The target is the molybdopterin synthase sulfur carrier subunit from Candidatus Thermoplasmatota.

Target sequence: MPKILLFSTLREKLGIKELQLEVEGTVLDILREMEKIGYPVGDLVLKDGKVKRGFIILVNGKNIVHLEGLSTRVGVADKVAIFPPAGGG

Starting minibinder: EDFYIYQIYLYPNPENEDYYYDKEGKKYTLKQILKLVKKMFKKTPGIVLHIGGEASFLERKNGKITLEEVPSNATKKEKKVAKKIFKKLVKELN

Predicted starting complex, target first:
Amino acid sequence: MPKILLFSTLREKLGIKELQLEVEGTVLDILREMEKIGYPVGDLVLKDGKVKRGFIILVNGKNIVHLEGLSTRVGVADKVAIFPPAGGG
Amino acid sequence: EDFYIYQIYLYPNPENEDYYYDKEGKKYTLKQILKLVKKMFKKTPGIVLHIGGEASFLERKNGKITLEEVPSNATKKEKKVAKKIFKKLVKELN
């Protein structure tokens, strides 16, 4: 089960520090599944199908901008870290 | 008002642990890394610091710099090297 870690103000906004999902897939699939189970991180992180400026998504410590972006695959042993921007836009 | 959690990527010199390189090949000593990190904390409460393949989140909370591991696929050797540096930086920042 992939583990999703939320950092900084995302923890306060969503009320959790981490979550294990029973679904694997792309980063986008993961965000959609989190929404389905009550943690709409995608609404905070995405705009027009793209990661909003200032957000950081790491898969096993590697930024998805250096991988396949939102199409980066996340397996059962993988860990995803999400960081928000600190402030406005 | 506008700030971001910053990412810094540094790569240790395998032959001399006192030197680190950024993605453009610029060379840093540990003192220069400390200076950079202190400067960035004037602009942001949080830094994701990458050393080789390992990463940690450094965050200013209640006047102190805390360290939290960011999960990675770094090898045990890479993690050992990076964690040594992370601990030294946090000690010097506090």

All the structures and binding outcomes here are computed predictions, and none comes from an assay.

The first step is N73T, in a binder loop, and the predicted verdict is reduced binding. N73 rests against target N60, and their backbones share a hydrogen bond. Threonine keeps the contact but loses the bond, perhaps because a side chain that branches so close to the backbone suits this loop less well. The starting design remains the reference, the best design so far.

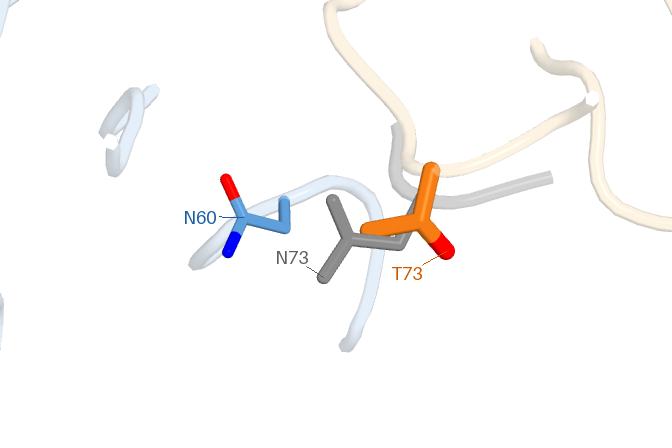
N73T beside target N60, with the old side chain in gray, the new one in orange and target residues in blue. Only one of the repeated predictions is pictured each time, with dashes for its possible hydrogen bonds; a bond that most other predictions lack is treated as absent in the text.

The E59I variant is predicted to bind more weakly than the reference. Both side chains, on the binder's fifth strand, only graze target S8, but with isoleucine present, binder E68 loses its contact with target F7. Replacing an acid with a branched hydrophobic residue may therefore do its harm indirectly, by unsettling the next strand.

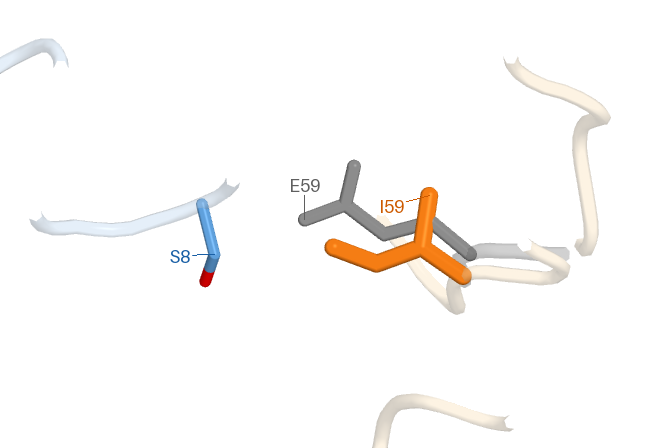
E59I, shown with target S8.

After S56A, binding is expected to remain comparable. Neither serine nor alanine at this fifth-strand position makes lasting contact with the target, so the hydroxyl seems to have no job at the interface. The reference keeps S56.

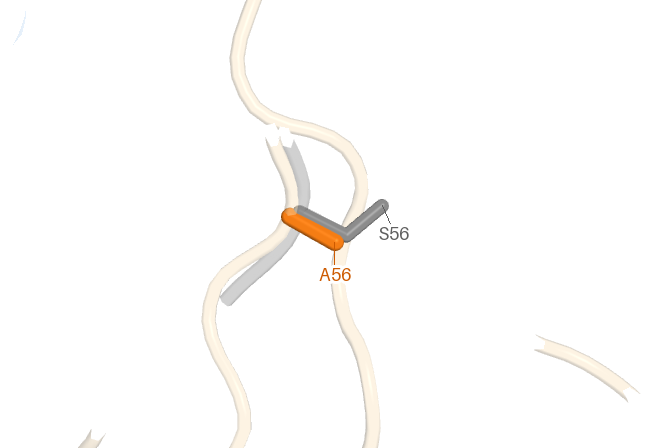
S56A, with no target residue near enough to draw.

Engineered into the reference, Q7E tightens predicted binding. The glutamine, on the binder's first strand, lies against target I56. Glutamate holds that contact and also reaches target N63, forming a hydrogen bond with it. A carboxylate is a good acceptor for an asparagine's amide, so the likely gain is a polar partnership at almost no change in size. Q7E is carried forward.

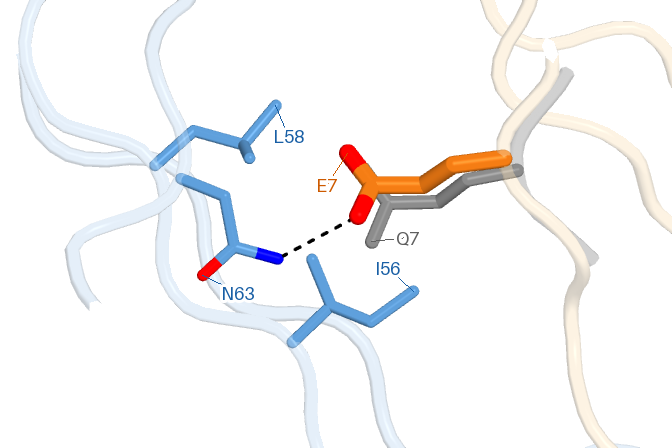
Q7E among target I56, L58 and N63.

Next comes V48I, and this binder is predicted to bind more strongly than the reference. From the fourth strand, valine contacts only target F83, whereas isoleucine also reaches target I56 and L58. The extra carbon plausibly fills out the fit against this hydrophobic patch. Elsewhere, binder Y4 gains a hydrogen bond to target R53, while binder N73 loses its backbone bond to target N60, so that bond appears dispensable. V48I joins the reference.

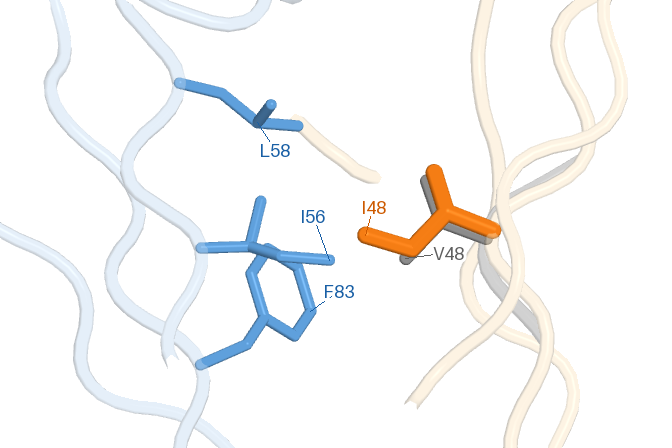
V48I with target I56, L58 and F83.

The computed verdict on E69K is unchanged binding. This sixth-strand position only brushes target F7 with either side chain, which may be why reversing its charge matters so little. The backbone bond between binder N73 and target N60 returns without evident benefit, and E69 stays.

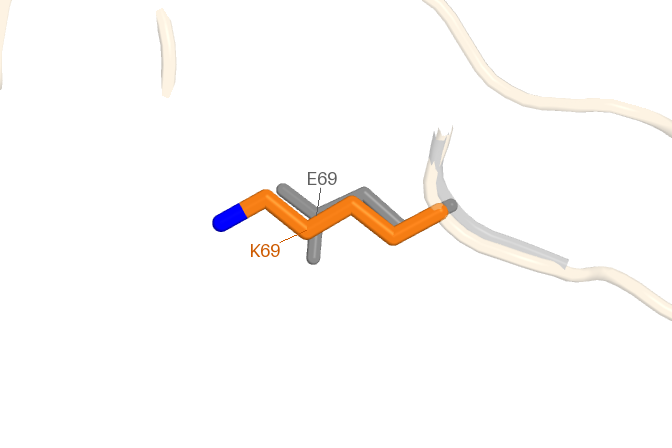
E69K, with no target residue within drawing distance.

The E1L variant is expected to bind on par with the reference. The binder's first residue skims target A86, G87 and G88 as glutamate, and just the two glycines as leucine. The target's tail seems to offer little here for a hydrophobic side chain to bury itself against, and the mutation is dropped.

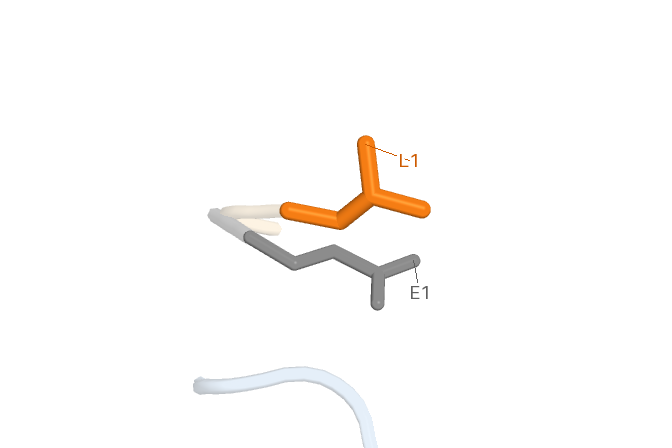
E1L, with no target residue close enough to appear.

Modelled binding after N73H remains comparable. Histidine sits against target N60 as asparagine does and adds a hydrogen bond to it, while binder E1 picks up a backbone bond to target G88. Exposed hydrogen bonds compete with water, which could explain why these bring no net gain. N73 is retained.

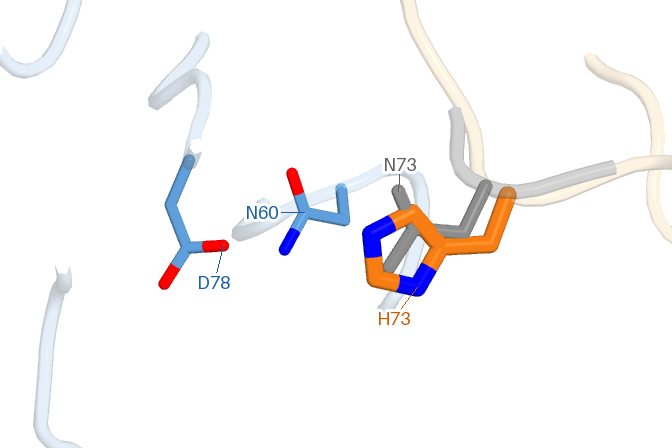
N73H near target N60 and D78.

Introduced into the reference, F57K is predicted to loosen binding drastically. F57, on the fifth strand, presses against target F83, and with lysine there the binder can no longer be placed reliably on the target. That leaves no new contacts to interpret, but the likely problem is trading an aromatic ring for a charge on a hydrophobic surface. F57 stays.

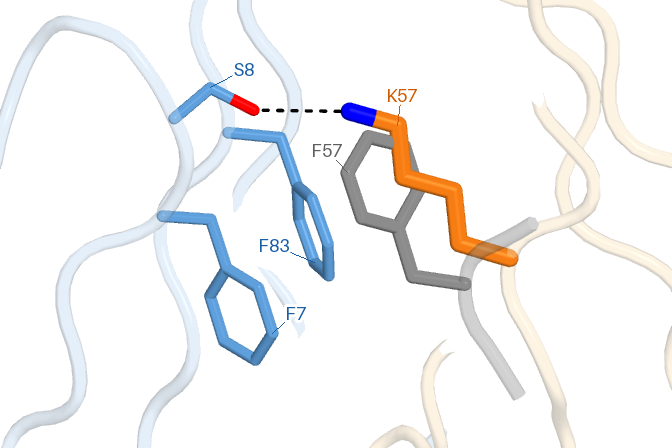
F57K with target F7, S8 and F83.

The next step is A55V, which is expected to bind more strongly than the reference. Alanine at this fifth-strand position has no consistent target contact, while valine reaches target G61. Glycine leaves its backbone accessible, and a somewhat larger nonpolar group can plausibly settle against it. The gain comes even though binder I48 loses contact with target L58 and binder H50 loses a hydrogen bond to the backbone of target G61. A55V is carried forward.

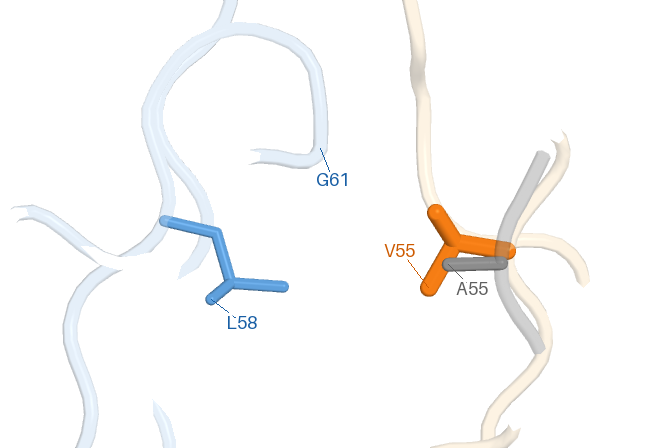
A55V beside target L58 and G61.

For E59D, the predicted verdict is unchanged binding. In the current reference, E59 hydrogen-bonds to target S8, and the shorter aspartate makes no lasting contact. That bond therefore seems to be worth little. Taken with E59I, this suggests that keeping a polar or acidic residue matters more than reaching the serine. The reference keeps E59.

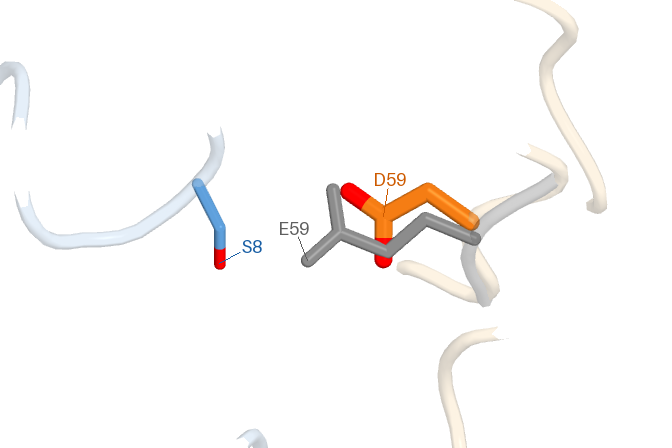
E59D, shown with target S8.

The P45H variant is predicted to match the reference in binding. The loop proline leans on target A86, whereas histidine only grazes target A86 and G87. The proline's contact appears easy to give up, but histidine offers no advantage and is not adopted.

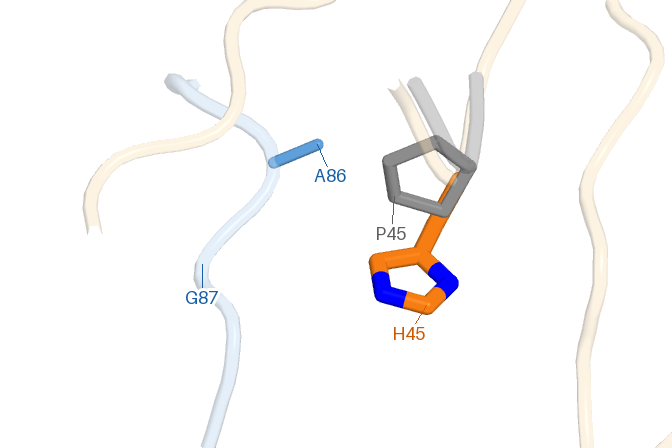
P45H alongside target A86 and G87.

After V70D, predicted binding deteriorates sharply. V70, in a binder loop, nestles against target F7 and F83, and aspartate leaves both rings to contact target L5. The disturbance spreads: binder Y4, V55 and P71 lose their contacts with target G54, G61 and L5, respectively. New hydrogen bonds from binder E59 and E68 to the backbone of target G87 and S8 do not compensate. The probable cause is the cost of stripping water from a carboxylate in a hydrophobic site. V70 stays.

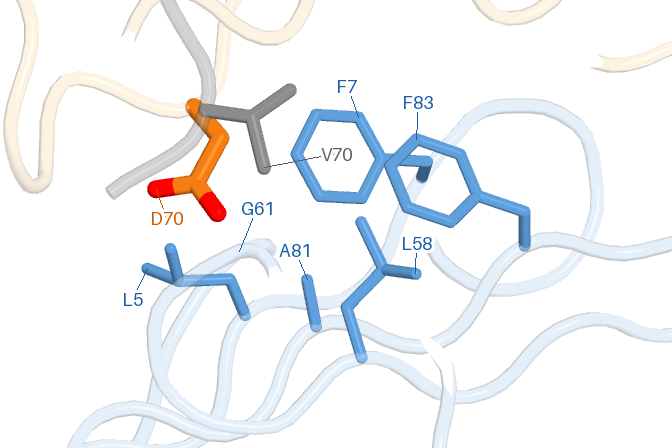
V70D among target L5, F7, L58, G61, A81 and F83.

Built into the reference, P45G preserves modelled binding. Glycine retains only a glancing contact with target A86, where proline sits snugly. Since the most flexible residue does about as well as the most constrained, loop rigidity here seems unimportant. The reference is unchanged.

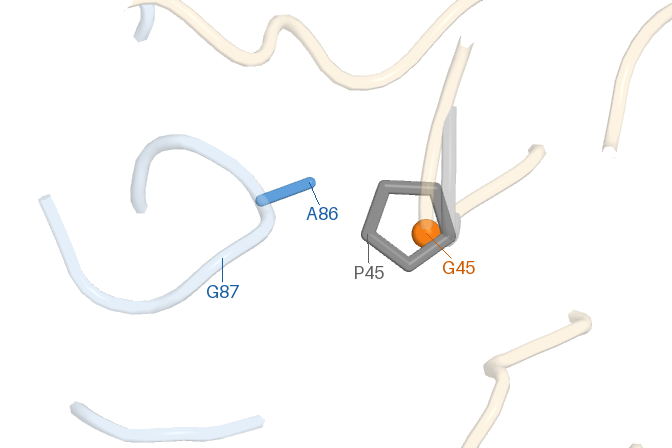
P45G alongside target A86 and G87.

With S72N, the binder is expected to bind as strongly as the reference. Both residues at this loop position merely skim target N60 and G61, so the amide finds no new partner. Binder I48 regains its contact with target L58 to no clear effect, and S72 is kept.

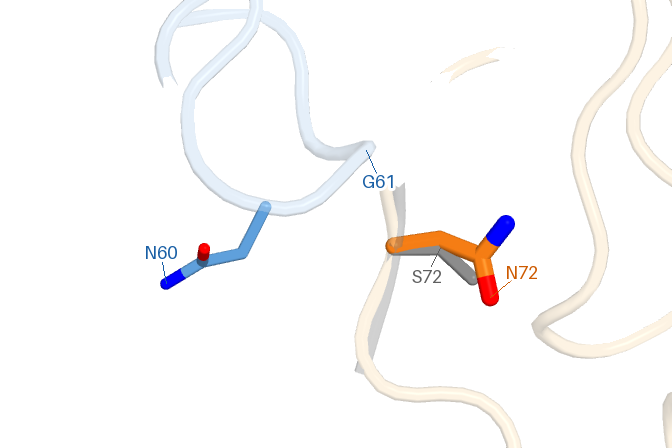
S72N near target N60 and G61.

The computed verdict on I5T is improved binding. I5, in the binder's N-terminal loop, contacts target I56, F83 and A86. Threonine still rests on target I56, but exchanges the other nonpolar contacts for hydrogen bonds to the backbone of target P84 and A86. This position lies where the hydrophobic patch meets the target's tail, and threonine probably suits that border by offering both a methyl and a hydroxyl. I5T enters the reference.

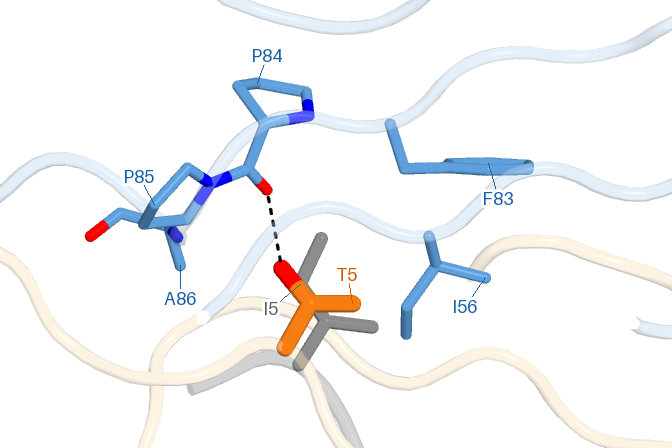
I5T with target I56, F83, P84, P85 and A86.

The F3L variant is expected to show weaker binding than the reference. F3, in the same loop, makes a backbone hydrogen bond with target A86 and lies against target G88. Leucine keeps the bond but shifts its packing to target A86. A flat ring may cover the glycine-rich tail better than a branched aliphatic group can, and F3 is retained.

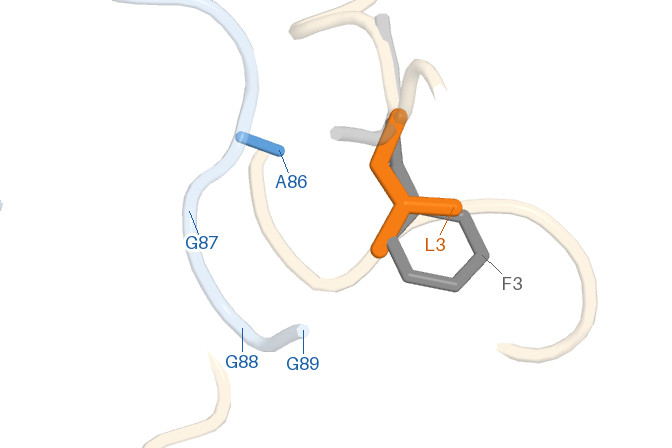
F3L beside target A86, G87, G88 and G89.

Predicted binding after P45V deteriorates. Valine contacts target A86 just as proline does, so the contacts do not explain the result. Because histidine and glycine are both tolerated, one possibility is that this loop accommodates beta branching poorly. P45 stays.

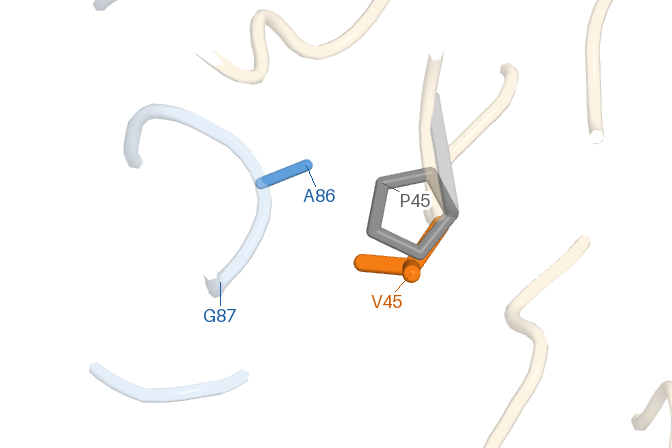
P45V alongside target A86 and G87.

Placed in the reference, F3V loosens modelled binding. Like leucine, valine keeps the backbone bond to target A86 and settles against that residue instead of target G88. Both aliphatic replacements lose the same contact, which supports the inference that the ring's reach or flat face matters. The mutation is discarded.

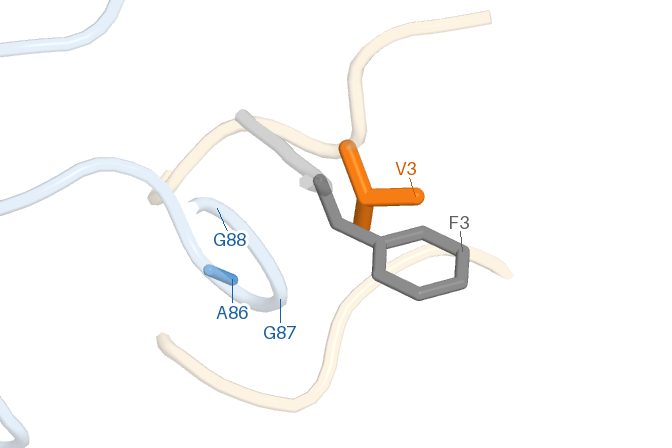
F3V beside target A86, G87 and G88.

The best design overall is I5T+Q7E+V48I+A55V, which has a confidently modelled interface and is predicted to bind far better than the start.

Final sequence: EDFYTYEIYLYPNPENEDYYYDKEGKKYTLKQILKLVKKMFKKTPGIILHIGGEVSFLERKNGKITLEEVPSNATKKEKKVAKKIFKKLVKELN

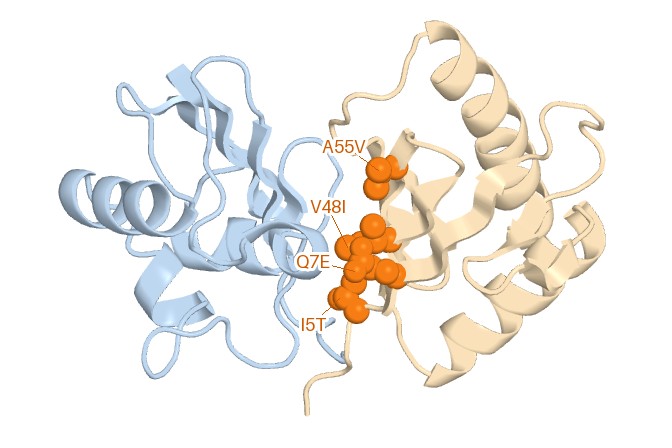
The whole final complex, with the target in pale blue, the binder in pale orange and the side chains that differ from the start as orange spheres.

The predictions favor a binder that covers the target's hydrophobic F7, I56 and F83 with nonpolar side chains: an aromatic at binder position 57, valine at 70 and isoleucine at 48, with valine at 55 extending the contact to target G61. Along the target's tail, they favor an aromatic at binder position 3 and threonine at 5 to bond with the backbone. At position 7 they prefer glutamate, facing target N63. Binder Y4 against target R53, the salt bridge from binder E68 to target R11, and binder P71 against target L5 and K79 also contribute contacts, though no mutation tests them directly.

Above all, the predictions argue against putting charge on the hydrophobic patch, as with lysine at binder position 57 or aspartate at 70. They also disfavor leucine or valine at 3, and the beta-branched replacements tried at 45, 59 and 73. The mutations tried at the peripheral positions 1, 56, 69 and 72 make little difference. The predicted gains come from modest changes that keep an existing fit or fill a small gap while reaching a new partner on the target.